Side-Chain Preferences of a Nanobody Designed Against a DNA Methyltransferase

A surface that mixes hydrocarbon with charges and amides poses a problem of balance: a binder must cover nonpolar groups without stranding polar ones away from water. The site considered here, formed by helices and loops of a DNA methyltransferase, is such a surface. Every structure and binding outcome below comes from computation, and none from measurement.

The target sequence, possibly a single domain of the protein, is: MQSFTERVVAIIQQIPPGHVMTYGQVAAEAGNPRGARQVVRVLHSMSKKYDLPWHRIINAQGGISTPENAEEKGNAQRQRLTSEGVQFDDKGRIPLEIYRWHPPL

The starting nanobody is: QGQLVESGGGLVQPGGSLRLSCADAGSIFSFAALAWYRQAPGKERELVARIIADSYTNYADFVKGRFTISRDNAKSTLYLQMNSLKPEDTAMYYCARTRYGSSGDSTYWGQGTRVTVSA

The two are predicted to dock like this:
Amino acid sequence: MQSFTERVVAIIQQIPPGHVMTYGQVAAEAGNPRGARQVVRVLHSMSKKYDLPWHRIINAQGGISTPENAEEKGNAQRQRLTSEGVQFDDKGRIPLEIYRWHPPL
Amino acid sequence: QGQLVESGGGLVQPGGSLRLSCADAGSIFSFAALAWYRQAPGKERELVARIIADSYTNYADFVKGRFTISRDNAKSTLYLQMNSLKPEDTAMYYCARTRYGSSGDSTYWGQGTRVTVSA
């Protein structure tokens, strides 16, 4: 059976351009609804190696969350999402009702 | 990166069954989202079934419960169990590894295995 980490990677790799998921949503879909911090750690440790679309993972309020080099990485994340057609609201947040991706069941 | 090698195709009568296999020698198989596609002569390649993680399966409408996708991570093998086969299932069947990445999308295709359903 796949581990939580393997499920997180597989789910994230299926988020299409122009769509997003929250950290908590990924954790819940991967089988641990309380695992949002572990999703952050998976993104930190595995994004470069597996070319993960890390920019498509955002916080529960629709905000960009970048714990290290926050301003520079946040600018890169916004730029990537904007190039995919994602529009930020006037508070700098992504409307989840428009852009949230739901993995098929 | 590994190669996708399909097997298990052949000639079968209507109502028959086949089990397709797709071996992936790559070290990252367990992280991949995997799918079966098919292409009949003169038609576009179309999705048959997809598996994301070990709990997210997705089937084309024409499958109607006749096919089952599964994976064995220990053997790095993807399967498609095809039951109640019909002549319209005649096609070249491909396994695929698709991912959406930060630097772009990628799809790796196998060479395919032929399925022929005829009396």

Residues are numbered sequentially along each chain, not by an antibody convention, and CDR1, CDR2 and CDR3 are the nanobody's binding loops. Each candidate makes one swap in the best design so far.

(1) Aspartate in place of Ser30, in CDR1, is predicted to render the binder less potent than the starting design. Serine hydrogen-bonds to the target's Glu6 and, through its backbone, to Gln2. The variant cannot be placed reliably on the target, so repulsion between aspartate and Glu6 is only an inference. Serine stays.

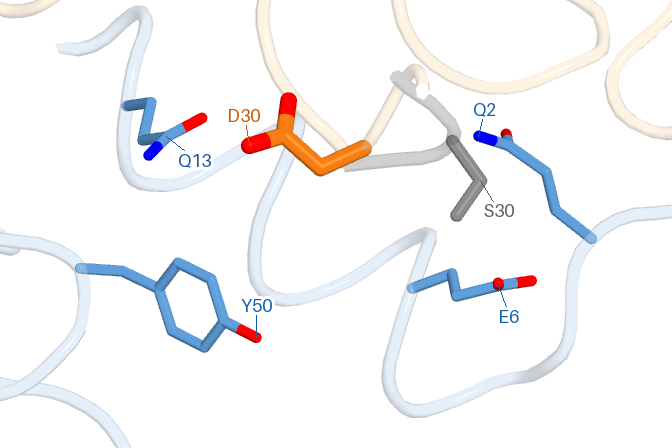
Aspartate (new, orange) in place of Ser30 (old, gray), laid onto the earlier design's pose, with the target's Gln2, Glu6, Gln13 and Tyr50 in blue. In every panel, a dashed line is a polar contact in that particular model; the text goes by what most predictions agree on, which may be fewer bonds.

(2) Taken on its own, tyrosine in place of Phe31 appears to disfavor binding in the model. This CDR1 phenylalanine rests against the target's Glu6, Val9, Met46 and Tyr50. Tyrosine adds only a hydroxyl, yet the variant has no dependable bound structure, leaving the decline unexplained. Phenylalanine is retained.

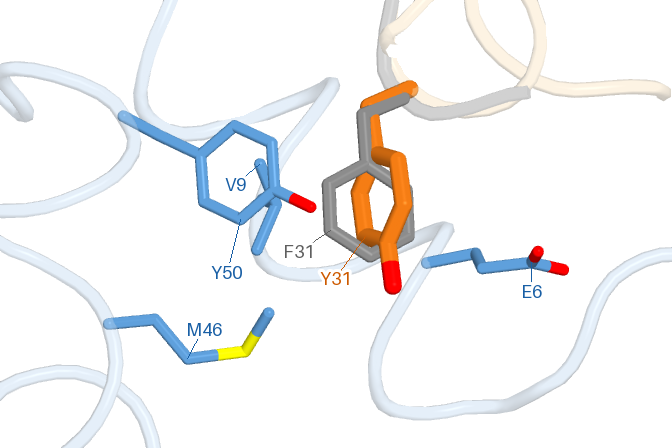
Tyrosine in place of Phe31, with the target's Glu6, Val9, Met46 and Tyr50.

(3) With leucine in place of Ala33, computed affinity declines relative to the starting design. The CDR1 alanine lies against the target's Gln14, whereas the variant's placement is uncertain. A space suited to a methyl group may be too tight for leucine, and the swap is dropped.

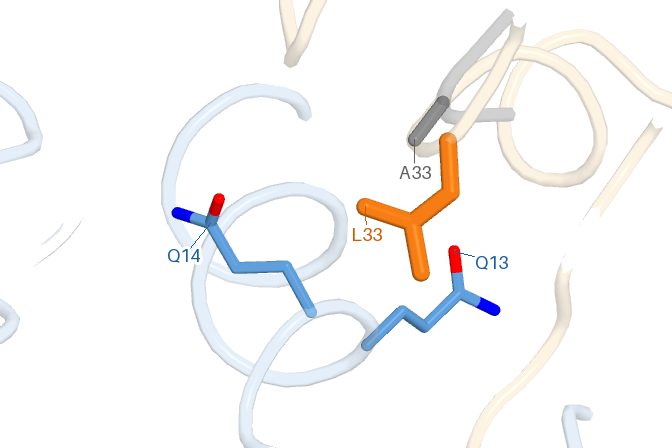
Leucine in place of Ala33, with the target's Gln13 and Gln14.

(4) With leucine in place of Tyr56, in CDR2, predicted affinity comes out ahead. Tyrosine touches the target's Ile11, Glu29, Pro103 and Leu105, hydrogen-bonding to both the side chain and backbone of Glu29. Leucine keeps only Ile11 and Pro103. Elsewhere, binder Ser30 gains packing against target Glu6, binder Ile52 leaves target Pro104, and binder Asp54 loses its salt bridge to target Arg7. Compact nonpolar contact may be worth more here than hydrogen bonds, which must repay the cost of displacing water. Leucine is carried forward.

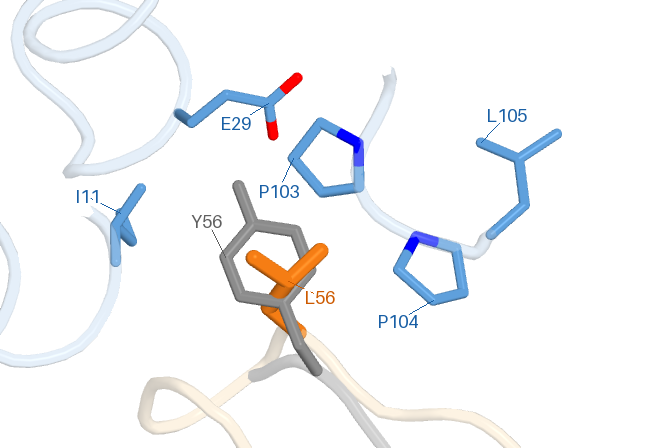
Leucine in place of Tyr56, with the target's Ile11, Glu29, Pro103, Pro104 and Leu105.

(5) Leucine in place of Ala53 yields a binder expected to be far looser than the best design so far. This CDR2 alanine sits against the target's Arg7, and no trustworthy complex emerges with leucine. The longer side chain plausibly crowds the target helix, so the swap is set aside.

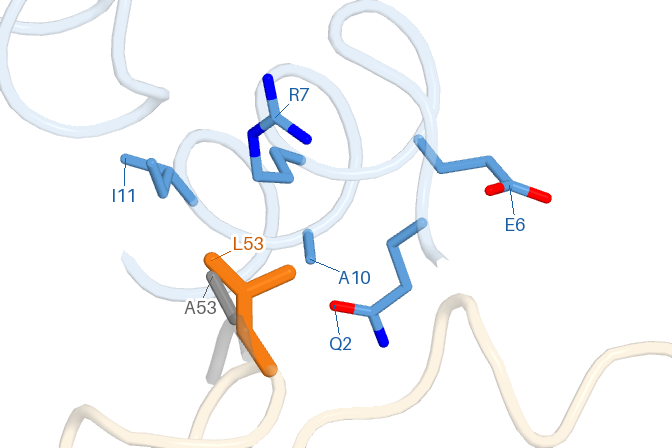
Leucine in place of Ala53, with the target's Gln2, Glu6, Arg7, Ala10 and Ile11.

(6) Lysine in place of Thr98, in CDR3, is predicted to make the binder more potent. Both residues hydrogen-bond to the target's Gln14 through the backbone, which any ordinary side chain could allow. Lysine adds length and positive charge but no new partner, so the contacts do not explain the gain. Lys98 joins Leu56 in the best design so far.

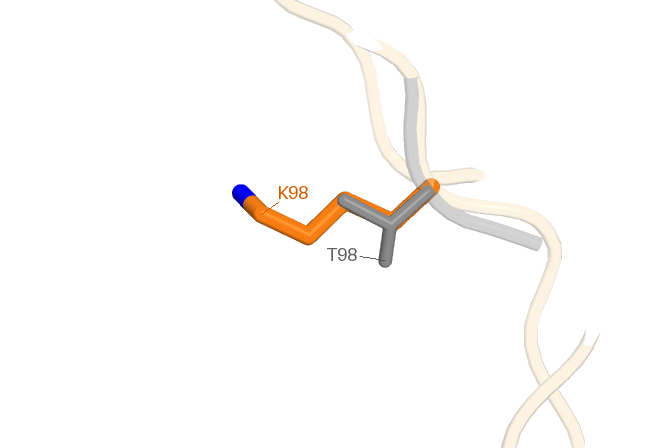
Lysine in place of Thr98, with no target residue near enough to be drawn.

(7) By itself, tyrosine in place of Ile52 appears to disfavor modelled binding strongly. In the current design, this CDR2 isoleucine nestles against Ala10, Ile11 and Gln14 on one face of a target helix. The variant finds no convincing orientation, perhaps because a broad, rigid ring cannot follow that contour. Isoleucine stays.

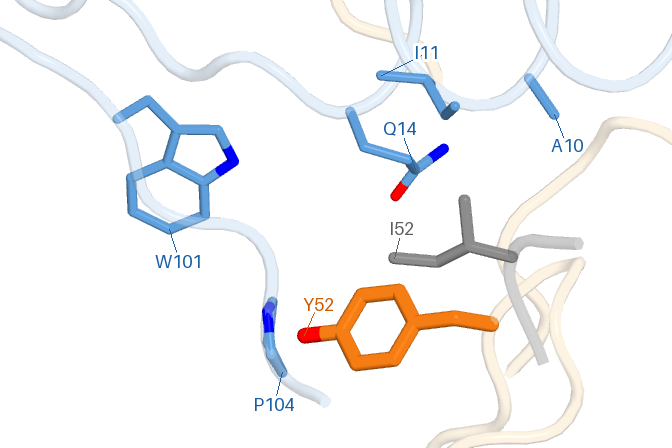
Tyrosine in place of Ile52, with the target's Ala10, Ile11, Gln14, Trp101 and Pro104.

(8) With leucine in place of Lys98, computed affinity falls below that of the best design so far. The backbone hydrogen bond to the target's Gln14 survives, but binder Ser103 loses its backbone hydrogen bond to target Asp51. Since lysine outranks both threonine and leucine, its charge or flexibility may help CDR3 indirectly. Lysine is kept.

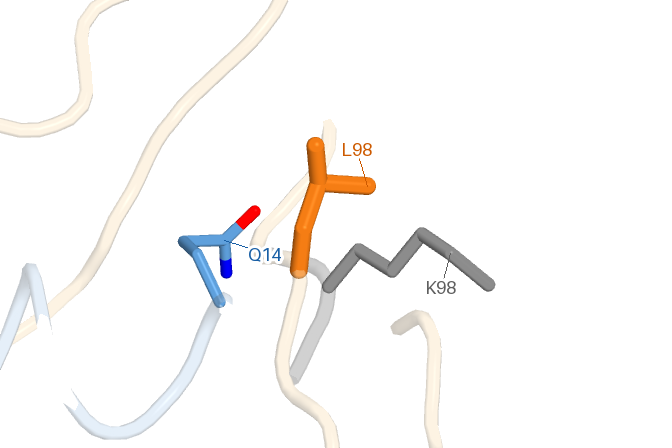
Leucine in place of Lys98, with the target's Gln14.

(9) With valine in place of Ser102, in CDR3, predicted affinity comes out about even. Serine packs against the target's Asp51, pairs with it backbone to backbone, and hydrogen-bonds to Arg80 through both backbone and hydroxyl. Valine preserves the pairing and gives up Arg80, while adding backbone hydrogen bonding to Asp51 and contact with the target's Pro53. Gains and losses may cancel, and serine remains.

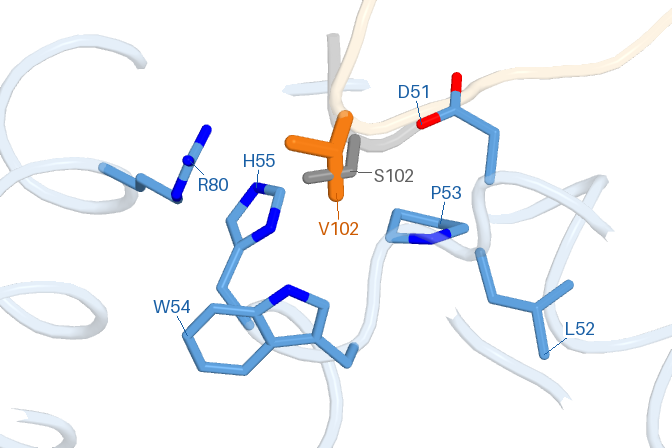
Valine in place of Ser102, with the target's Asp51 through His55 and Arg80.

(10) Lysine in place of Phe31 gives a binder predicted to be much looser. Lysine forms a salt bridge with the target's Glu6 but abandons Val9, Met46 and Tyr50, which the ring covers. The binder's Ile28, Ser30 and Leu56 also lose packing, although its Asn58 and Tyr100 gain some. An ion pair seems a poor exchange for covering this hydrophobic patch, and phenylalanine stays.

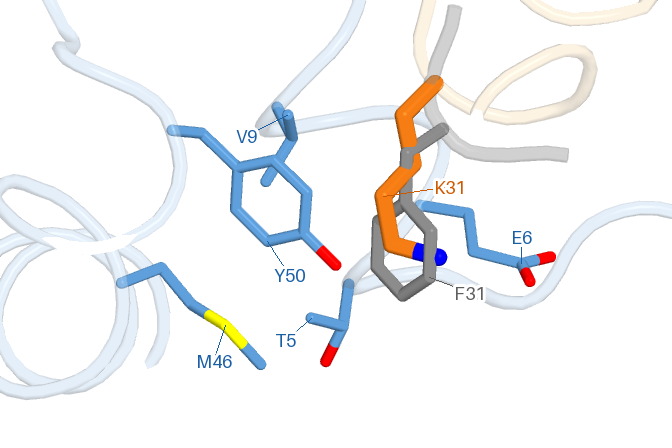
Lysine in place of Phe31, with the target's Thr5, Glu6, Val9, Met46 and Tyr50.

(11) Methionine in place of Ile52 is expected to render the binder far less potent. Isoleucine's fit against the target's Ala10, Ile11 and Gln14 gives way to an uncertain placement. Methionine is also nonpolar, but unbranched and more flexible, which suggests that hydrophobicity alone is insufficient here. The swap is discarded.

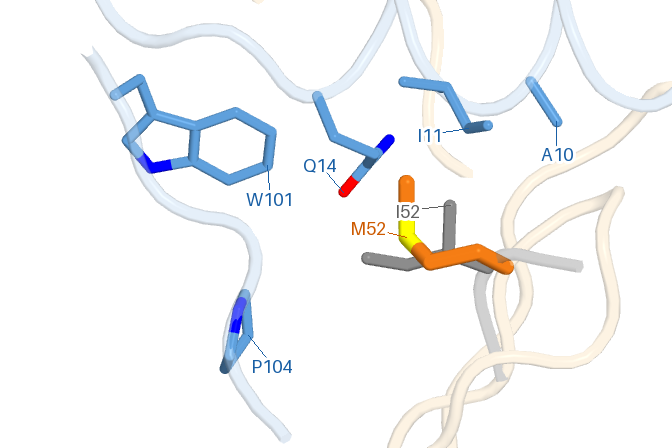
Methionine in place of Ile52, laid onto the earlier design's pose, with target residues including Ala10, Ile11 and Gln14.

(12) Taken alone, threonine in place of Ala53 appears to favor binding in the model. Threonine maintains alanine's contact with the target's Arg7 and also reaches Ile11, while binder Asp54 loses its packing and hydrogen bond with target Gln2. Given the result with leucine, the space seems to admit a short branched side chain but not a longer one. Thr53 is carried forward with Leu56 and Lys98.

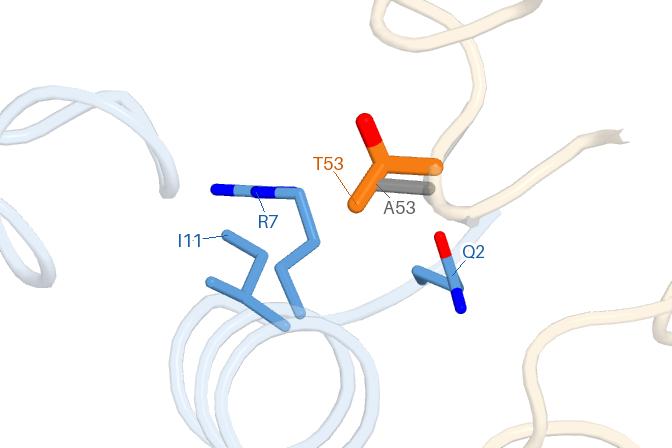
Threonine in place of Ala53, with the target's Gln2, Arg7 and Ile11.

(13) With proline in place of Ile52, computed affinity drops steeply. No reliable complex shows what becomes of the contacts with the target's Ala10, Ile11 and Gln14. Proline has a shorter reach, restricts the backbone and lacks an amide hydrogen, so it may both sacrifice packing and distort CDR2. Isoleucine is retained.

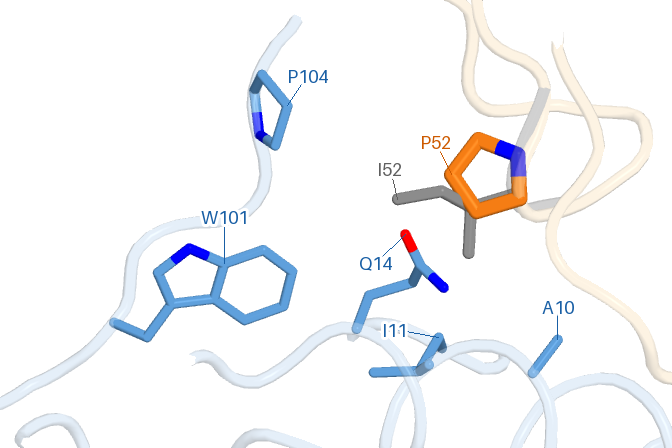
Proline in place of Ile52, laid onto the earlier design's pose, with target residues including Ala10, Ile11 and Gln14.

(14) With tyrosine in place of Phe31, now alongside Thr53, Leu56 and Lys98, predicted affinity comes out roughly level with the best design so far. Either ring covers the target's Glu6, Val9, Met46 and Tyr50. The contrast with candidate 2 suggests that tolerance of the hydroxyl depends on the rest of the interface, though no single intervening swap can be credited. Phenylalanine remains.

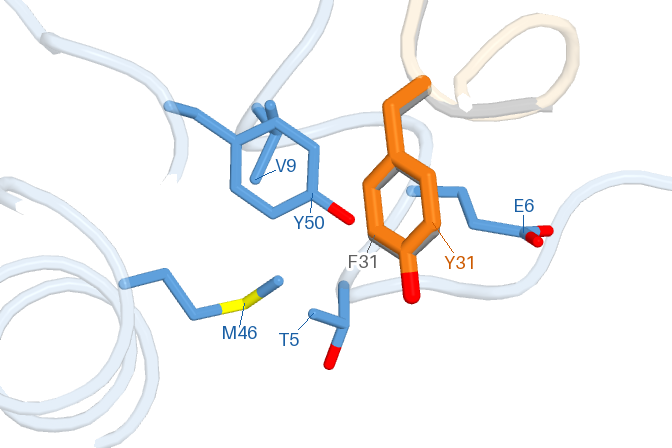
Tyrosine in place of Phe31, with the target's Thr5, Glu6, Val9, Met46 and Tyr50.

(15) Leucine in place of Ile52 produces a binder modelled as far looser. The nanobody adopts a different orientation, with leucine against the target's Ala28 and Glu29 instead of Ala10, Ile11 and Gln14. Because these side chains are isomers, the result points to shape: isoleucine branches next to the backbone, unlike every replacement tried here. The swap is not kept.

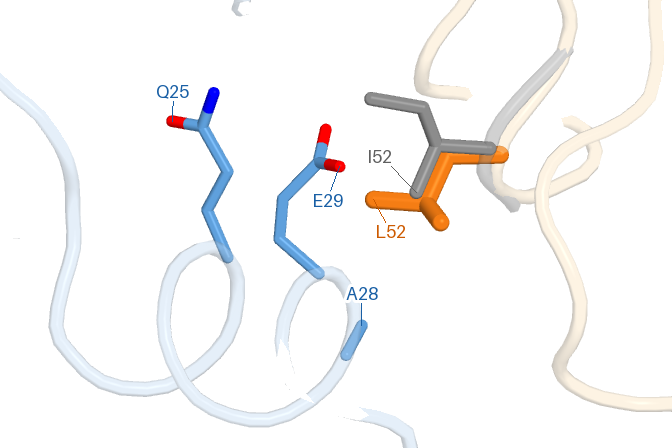
Leucine in place of Ile52, with the old binder laid onto the new pose beside the target's Gln25, Ala28 and Glu29.

(16) Arginine in place of Ser30 is predicted to leave the binder about equally potent. Arginine retains packing against the target's Glu6 and adds a salt bridge to it, but forfeits serine's backbone hydrogen bond to Gln2. Binder Arg71 now touches target Gln2, and binder Asn73 hydrogen-bonds to target Glu6. The new contacts may merely offset the lost bond and the cost of ordering a long side chain. Serine stays.

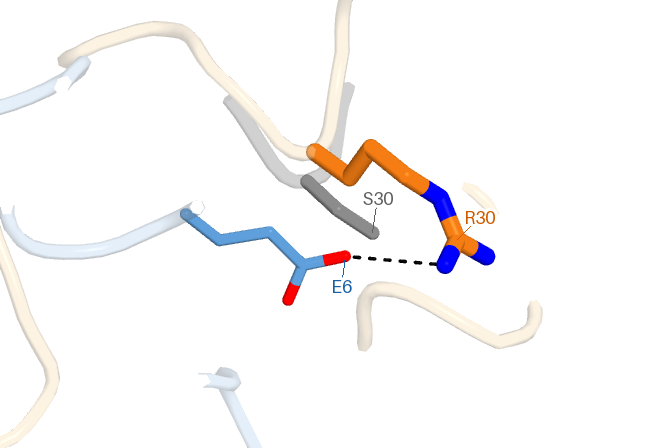
Arginine in place of Ser30, with the target's Glu6.

(17) On its own, glutamate in place of Ser102 appears roughly neutral for predicted binding. Both residues pair with the backbone of the target's Asp51. Where serine's backbone hydrogen-bonds to the target's Arg80, glutamate forms a salt bridge; it also hydrogen-bonds to Trp54 and packs against Asp51, Trp54 and Arg80. Its carboxylate lies near that of Asp51, however, and repulsion may cancel the benefit. Serine is kept.

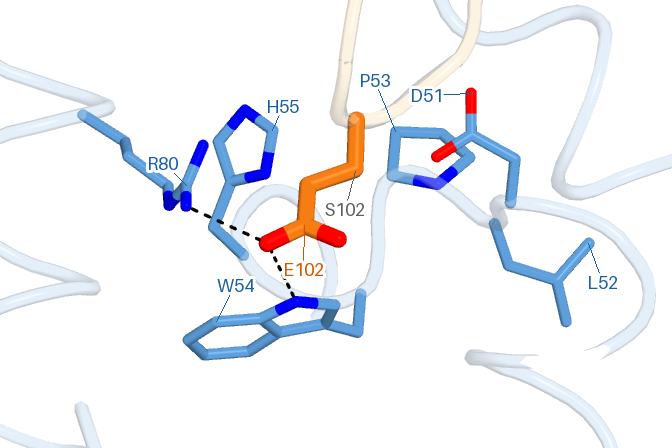
Glutamate in place of Ser102, with the target's Asp51 through His55 and Arg80.

(18) With methionine in place of Ser30, computed affinity is about on par with the best design so far. Methionine keeps the packing against the target's Glu6 and loses the backbone bond to Gln2. Binder Arg71 and Asn73 gain the same contacts as in candidate 16, and the backbone of binder Phe31 hydrogen-bonds to target Gln13. That a neutral chain fares like arginine suggests the salt bridge adds little. Serine remains.

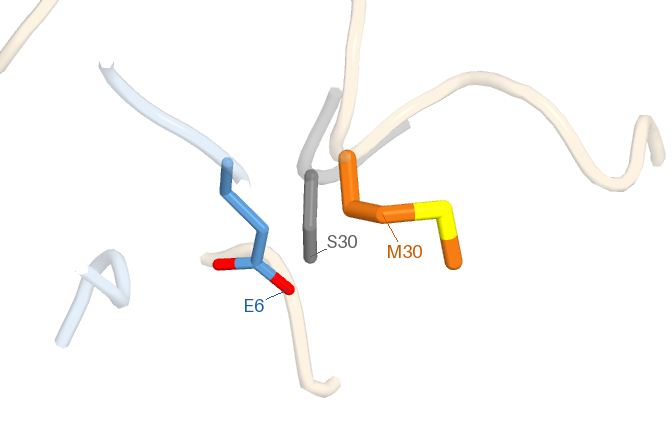
Methionine in place of Ser30, with the target's Glu6.

The best design overall is candidate 12, with threonine in place of Ala53, leucine in place of Tyr56 and lysine in place of Thr98. It is predicted to bind far better than the starting design, and its interface is modelled with confidence.

Its sequence is: QGQLVESGGGLVQPGGSLRLSCADAGSIFSFAALAWYRQAPGKERELVARIITDSLTNYADFVKGRFTISRDNAKSTLYLQMNSLKPEDTAMYYCARKRYGSSGDSTYWGQGTRVTVSA

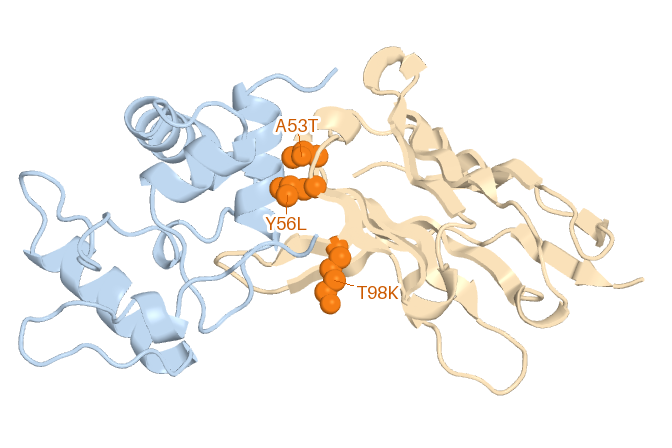
The final complex, with the target pale blue, the binder pale orange and the side chains that differ from the start as orange spheres.

The predictions favor a binder that meets this target with closely fitted nonpolar groups. Binder position 31 calls for an aromatic ring over the target's Val9, Met46 and Tyr50, with phenylalanine more dependable than tyrosine. In CDR2, isoleucine at 52, threonine at 53 and leucine at 56 converge on the target's Ile11, and position 52 accepts none of the alternatives tried.

CDR3 contributes much of the backbone hydrogen bonding: binder Lys98 to target Gln14, Tyr100 to Gln13, and Ser102 and Ser103 to Asp51. Binder Tyr100 also lies along the target from Gln14 to Pro17, and binder Arg99 forms a salt bridge with Asp51, though neither is varied here. Lysine is preferred at 98, for reasons the contacts leave open. Position 102 accepts serine, valine or glutamate, and position 30 serine, arginine or methionine, with no evident reward for an added salt bridge.

The predictions disfavor aspartate at binder position 30 beside the target's Glu6, the bulk of leucine at 33 or 53, and trading the ring at 31 for lysine's charge. At position 52, they weigh against even a swap as conservative as leucine for isoleucine.